The target is a DUF1869 domain-containing protein from Enterobacteriaceae.

Target sequence: MEHKNIGYELKIHSQDDLQGIVEHSLDLQGLCSYDIVNNLIHYLTKNSENVKNTVLTIINCSNGISIVRDYQCLNILKDKTFLIEEIKVIANIILGYEEAEETFLHD

Starting antibody Fv, with its heavy chain (HC) and light chain (LC) each numbered sequentially: VH: QVQLVQSGSELKKPGASVKVSCKASGYNFKKFAIHWVRQAPGQGLEWMGWIYYYKSATTYADDFKGRFVFSLDTSVSTAYLQISSLKAEDTAVYYCARNRNGRPSFGYWGQGTLVTVSS VL: DIVMTQSPLSLPVTPGEPASISCKSSQSLTYSGNPYSQLAWYLQKPGQSPQLLIYWASKRASGVPDRFSGSGSGTDFTLKISRVEAEDVGVYYCKQSYYGVAFGQGTKLEIK

All structures and outcomes here come from computation, and none has been measured in an experiment.

The first round changes HC Lys30 to Asn in CDR-H1, and HC Arg100 to Tyr and HC Gly102 to Asn in CDR-H3. The result ranks far better than the start, which cannot be placed reliably on the target. HC Asn102 now rests against the target's helical Ile93, HC Tyr100 grazes target Ser66, and HC Asn30 finds no lasting partner. Shedding positive charge may help, but the substitutions cannot be credited separately. This design becomes the template, the running best on which each round builds.

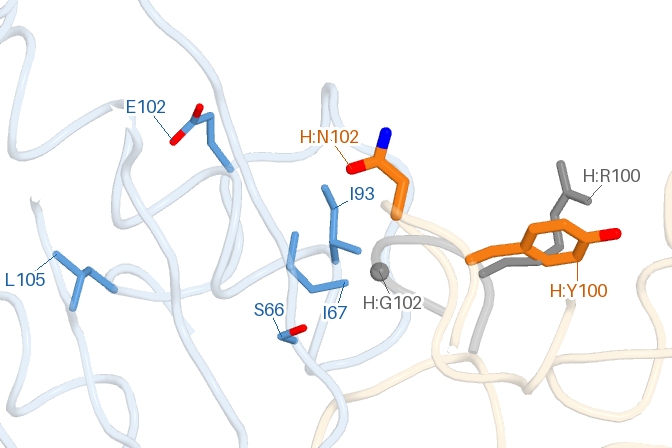
HC Gly102 to Asn and HC Arg100 to Tyr near target Ser66, Ile67 and Ile93, with old side chains gray, new ones orange and target residues blue. The close-ups each come from a single predicted structure, whose polar contacts are dashed; the description keeps to bonds found in a majority of the models.

Round two combines HC Tyr53 to Val and HC Tyr54 to Ser in CDR-H2 with HC Asn101 to Leu in CDR-H3. It ranks far worse, with no dependable pose. In the template, HC Tyr54 lies against target Lys11 and Val22, and HC Tyr53 brushes Lys11, His13 and Leu18. HC Asn101 hydrogen-bonds to the backbone of target Val68. Smaller residues probably cannot replace the rings, and leucine has no polar side-chain group, so either loss could be responsible.

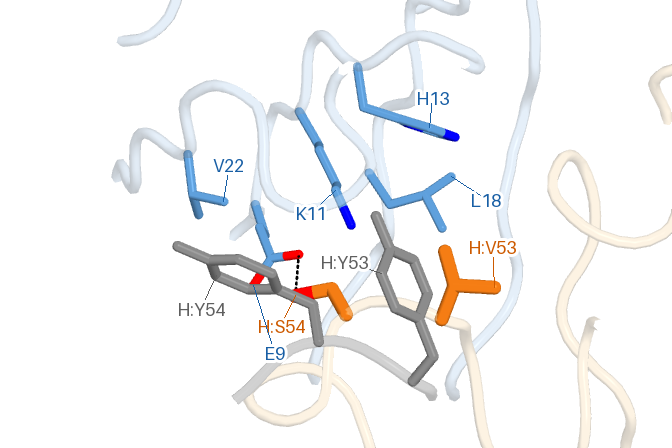
HC Tyr54 to Ser and HC Tyr53 to Val beside target Lys11, His13, Leu18 and Val22.

In round three, LC Gly33 to Ala in CDR-L1 ranks worse. The glycine's backbone hydrogen-bonds to target Tyr97, whereas alanine keeps no stable contact. Glycine can adopt backbone angles that other residues find costly, and this loop may need that freedom to reach the target.

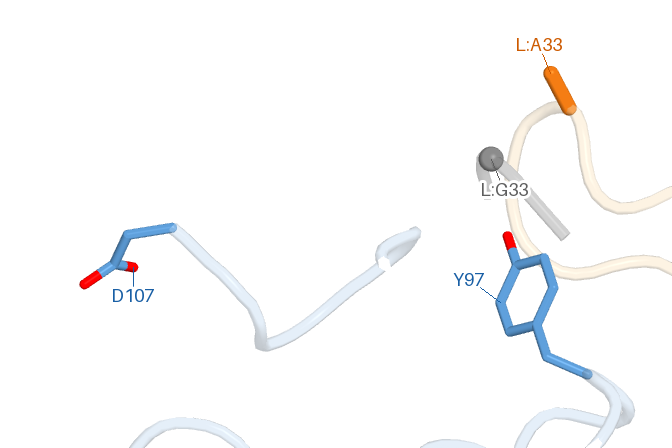
LC Gly33 to Ala near target Tyr97 and Asp107.

Round four tries HC Asn101 to Gln, HC Arg103 to Ser and LC Tyr31 to Trp, and ranks far worse. No reliable pose remains. In the template, HC Arg103 only skims target Ile65 and Ile67, and LC Tyr31, in CDR-L1, skims Tyr8 and Asn60. Glutamine may be too long for the bond that HC Asn101 makes to target Val68, or tryptophan too bulky for its site, but neither is tested alone.

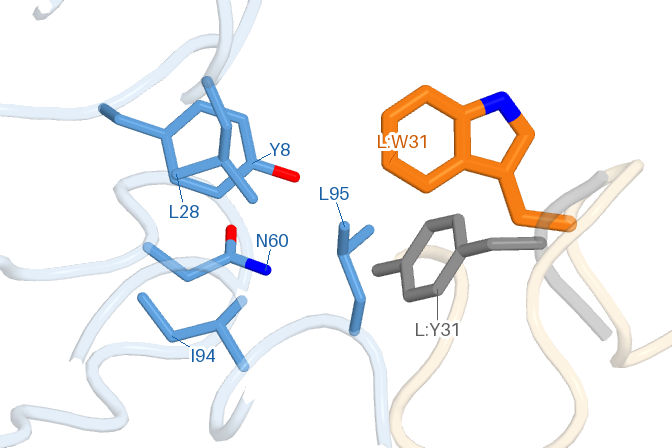
LC Tyr31 to Trp, overlaid on the template's pose, near target Tyr8, Asn60 and Leu95.

With HC Asn28 to Phe, HC Ala57 to Lys and HC Arg103 to Ile, round five ranks better and supplies the new template. Two previously unengaged positions find partners. HC Phe28, in CDR-H1, leans on target Gln15, while HC Lys57, in CDR-H2, forms a salt bridge with Glu9 and touches Cys61. HC Ile103 remains marginal, just reaching target Ile67. Elsewhere, LC Asn34 gains a hydrogen bond to target Tyr97, and LC Trp56 meets Ile93 and Glu98. The added packing and charge pairing are plausible contributors, though their shares are unknown.

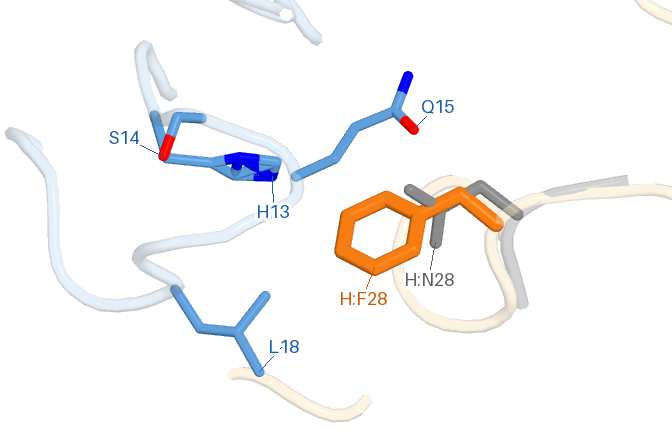
HC Asn28 to Phe beside target His13, Gln15 and Leu18.

Round six changes LC Tyr36 to Thr in CDR-L1, and the design ranks better. Both residues sit against target Gly96, but threonine also hydrogen-bonds to its backbone, and LC Trp56 gains contact with target Glu99. A short hydroxyl-bearing side chain seems suited to the exposed backbone just beyond the target's helix. The threonine is carried forward.

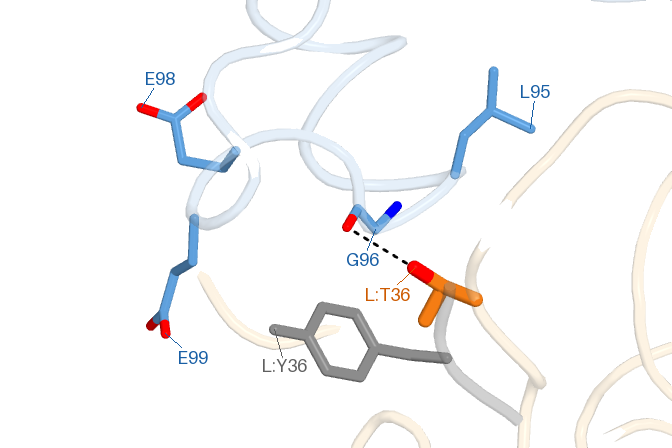
LC Tyr36 to Thr near target Leu95, Gly96 and Glu99.

Pairing HC Lys31 to His in CDR-H1 with LC Asn34 to Ser in CDR-L1 ranks better in round seven, and both enter the template. Histidine gives up lysine's salt bridge to target Asp70 and its contact with Val68. It keeps the Val55 contact and the backbone bond to Ser66, while adding packing on His13 and a bond to the Gln15 backbone. LC Ser34 stays against target Leu95 and bonds to its backbone, but leaves Tyr97.

Nearby, HC Tyr53 gains hydrogen bonds to target Lys11 and Asp17, while HC Phe28 and HC Tyr53 release Leu18 and HC Tyr54 releases Lys11. The new polar contacts may outweigh these losses.

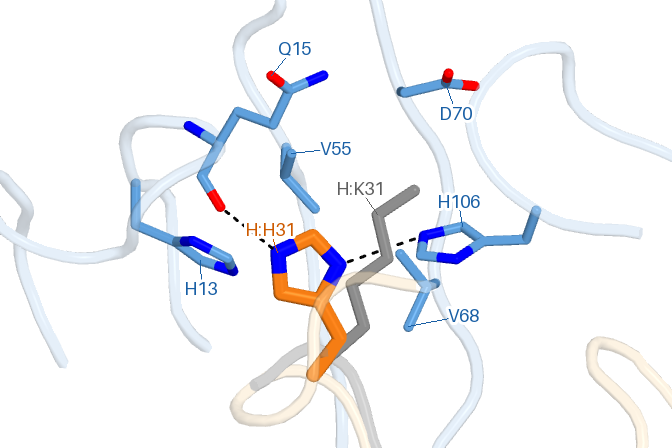
HC Lys31 to His among target His13, Gln15, Val55, Val68 and Asp70.

Round eight makes HC Trp50 to Ser, HC Lys57 to Val and HC Asn101 to Tyr. This variant ranks far worse and has no trustworthy pose. HC Trp50, in CDR-H2, spreads across target Asn5, Ile59, Cys61, Asn63 and Gly64, a surface serine is too small to cover. Valine cannot form the salt bridge to target Glu9, and tyrosine may crowd Val68. Any of these could explain the decline.

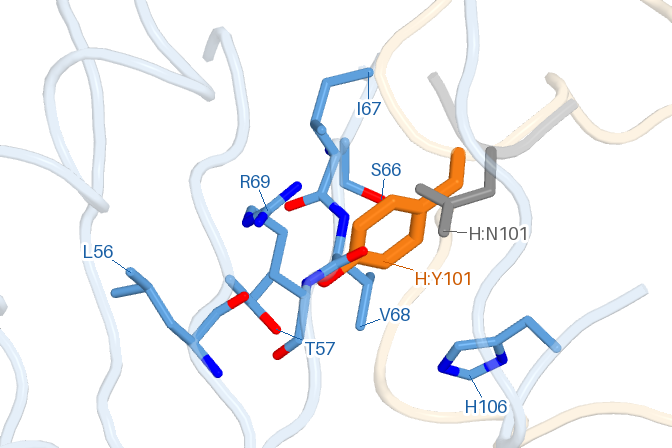
HC Asn101 to Tyr, superimposed on the template's pose, beside target Ser66, Ile67 and Val68.

LC Thr36 to Glu ranks worse in round nine. By now the threonine only brushes target Leu95 and Gly96, and glutamate makes fuller contact with Gly96. HC His31 also gains target Val68, but HC Tyr53 loses its hydrogen bond to Asp17. The local contacts do not explain the drop, though an added negative charge may be unwelcome near the target's acidic loop, which includes Glu98 and Glu99.

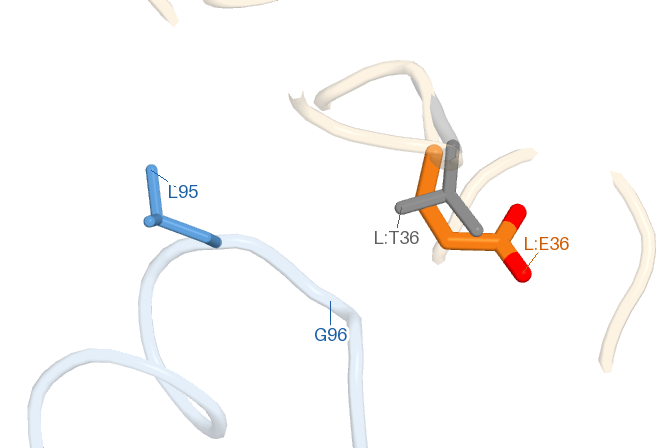
LC Thr36 to Glu next to target Leu95 and Gly96.

In round ten, HC Ile103 to Leu together with LC Ser97 to Ile ranks about the same, so the template stays. Both residues at HC 103 lie at the fringe of target Ile67, and HC Phe106 picks up contact with Ile65. LC 97, in CDR-L3, bonds to target Asn63 through its backbone in both designs, which may explain its tolerance of a different side chain.

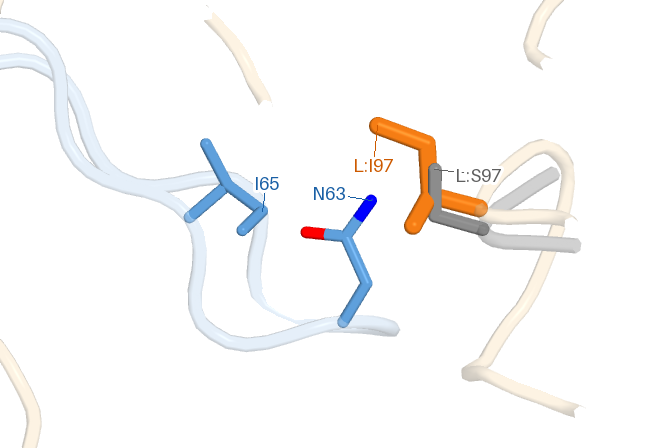
LC Ser97 to Ile near target Asn63 and Ile65.

Round eleven tests HC Asn101 to Ser, which ranks level with the template and is not adopted. Serine no longer packs against target Val68, but still holds it through a backbone-to-backbone hydrogen bond. HC Phe28 gains target His13 and Val55, HC His31 moves its hydrogen bond from Gln15 to His13, and HC Tyr53 loses Asp17. Asparagine is therefore replaceable, perhaps because another small polar residue can still approach this strand.

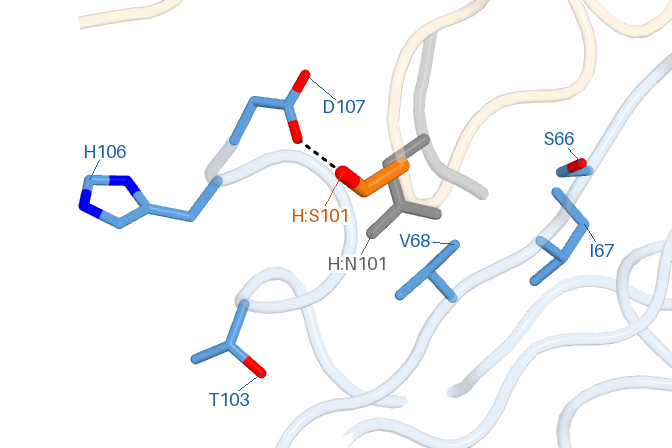
HC Asn101 to Ser beside target Ser66, Ile67 and Val68.

Round twelve brings HC Asn30 to Tyr and HC His35 to Asp, both in CDR-H1. The ranking is far worse, and the pose becomes uncertain. In the template, HC Asn30 now rests on target Asp17, while HC His35 lies against Gly64 and hydrogen-bonds to its backbone. Aspartate is shorter and normally cannot donate a side-chain hydrogen bond, so it may lose that hold. The bulkier tyrosine could also be at fault.

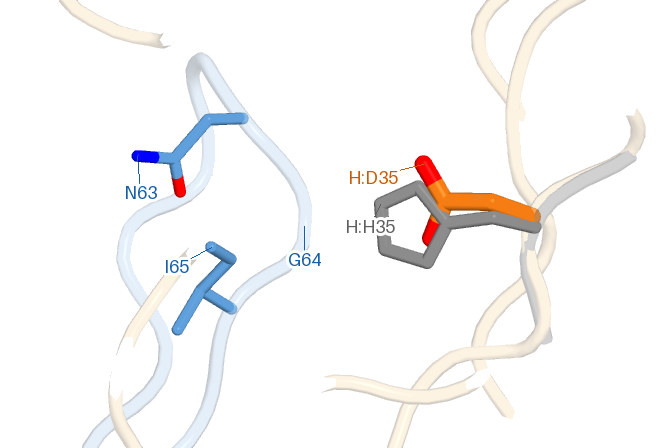
HC His35 to Asp, laid over the template's pose, near target Asn63, Gly64 and Ile65.

HC His31 to Arg with LC Tyr98 to Phe leaves the ranking about unchanged in round thirteen, and neither is kept. Arginine trades target His13 and Gln15 for Val68, while retaining Val55 and the backbone bond to Ser66. Lysine shares those retained contacts too, so they may be this position's main job. In CDR-L3, either ring at LC 98 merely grazes target Ser62.

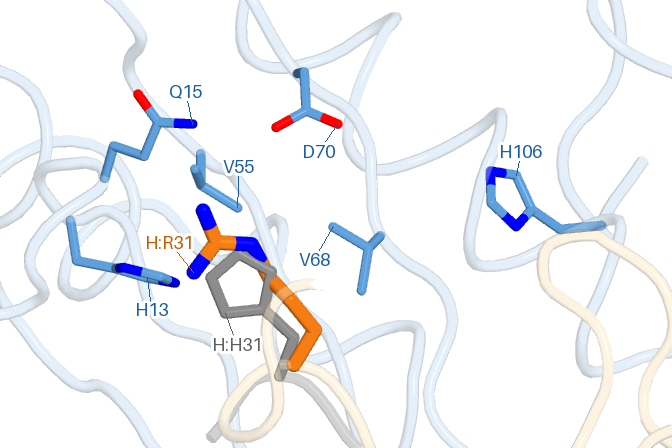
HC His31 to Arg among target His13, Gln15, Val55 and Val68.

In round fourteen, HC Ser105 to Asn in CDR-H3 ranks much like the template, which is retained. Serine has only a glancing contact with target Ile65, and asparagine has no persistent one, so there appears to be little to lose.

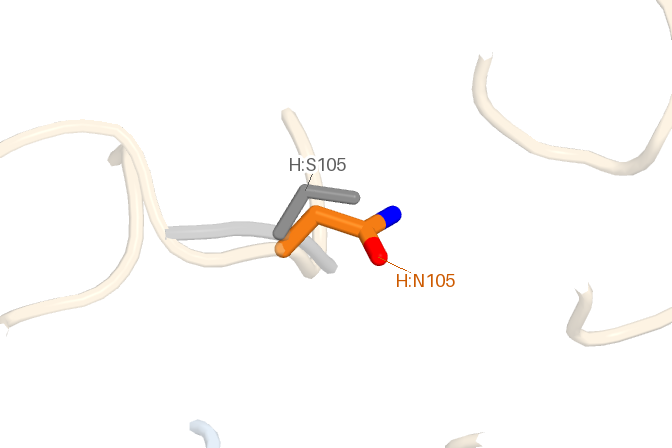
HC Ser105 to Asn, with no target residue close enough to draw.

Round fifteen joins HC Asn99 to Ala and HC Tyr108 to Met in CDR-H3 with LC Pro35 to Gly in CDR-L1, and ranks far worse. HC Asn99 packs against target Ile65 and bonds to the Ser66 backbone, whereas alanine scarcely reaches either. Glycine loses proline's contacts with target Gly96 and Tyr97, and probably loosens the loop. HC Met108 gains contact with target Asp107, where tyrosine had none. CDR-H1 also shifts from target Gln15 toward His13, Val55 and Lys11, and HC Tyr53 loses its bond to Asp17. The losses at HC 99 and LC 35 are plausible causes, but cannot be separated.

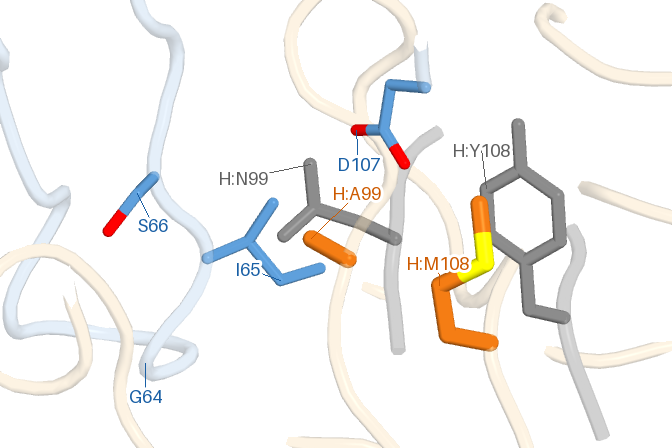
HC Asn99 to Ala and HC Tyr108 to Met, with target Ile65, Ser66 and Asp107.

The best design overall is the template from round seven, which ranks far better than the start and has a confidently predicted interface. It carries Phe28, Asn30, His31, Lys57, Tyr100, Asn102 and Ile103 on HC, and Ser34 and Thr36 on LC.

Its sequence is: VH: QVQLVQSGSELKKPGASVKVSCKASGYFFNHFAIHWVRQAPGQGLEWMGWIYYYKSKTTYADDFKGRFVFSLDTSVSTAYLQISSLKAEDTAVYYCARNYNNIPSFGYWGQGTLVTVSS VL: DIVMTQSPLSLPVTPGEPASISCKSSQSLTYSGSPTSQLAWYLQKPGQSPQLLIYWASKRASGVPDRFSGSGSGTDFTLKISRVEAEDVGVYYCKQSYYGVAFGQGTKLEIK

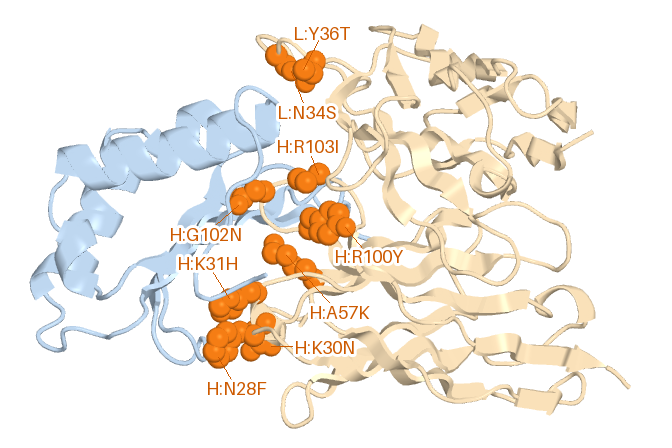
The whole final complex, with the target pale blue, the binder pale orange and side chains that differ from the start as orange spheres.

Against this target, the predictions favor a binder that hydrogen-bonds to the backbone of the strand from Gly64 to Val68. HC His35 and HC Asn99 do this with polar side chains, as does HC Asn101, where serine serves about equally well. Around that strand, the favored design has a broad aromatic at HC 50, tyrosines at HC 53 and 54, and a positive charge at HC 57 facing target Glu9. HC Phe28 meets target Gln15, and histidine or arginine at HC 31 covers Val55. Much of this support comes from combined substitutions, so individual requirements remain tentative.

At target Leu95 to Tyr97, the predictions favor a compact CDR-L1 with LC Gly33, Ser34, Pro35 and Thr36. Alanine at LC 33 and glutamate or tyrosine at LC 36 are the clearest things to avoid. Shrinking the CDR-H2 aromatics, enlarging HC 101, or removing HC His35 or HC Asn99 also looks risky. HC 103, HC 105, LC 97 and LC 98 appear to leave more room for choice.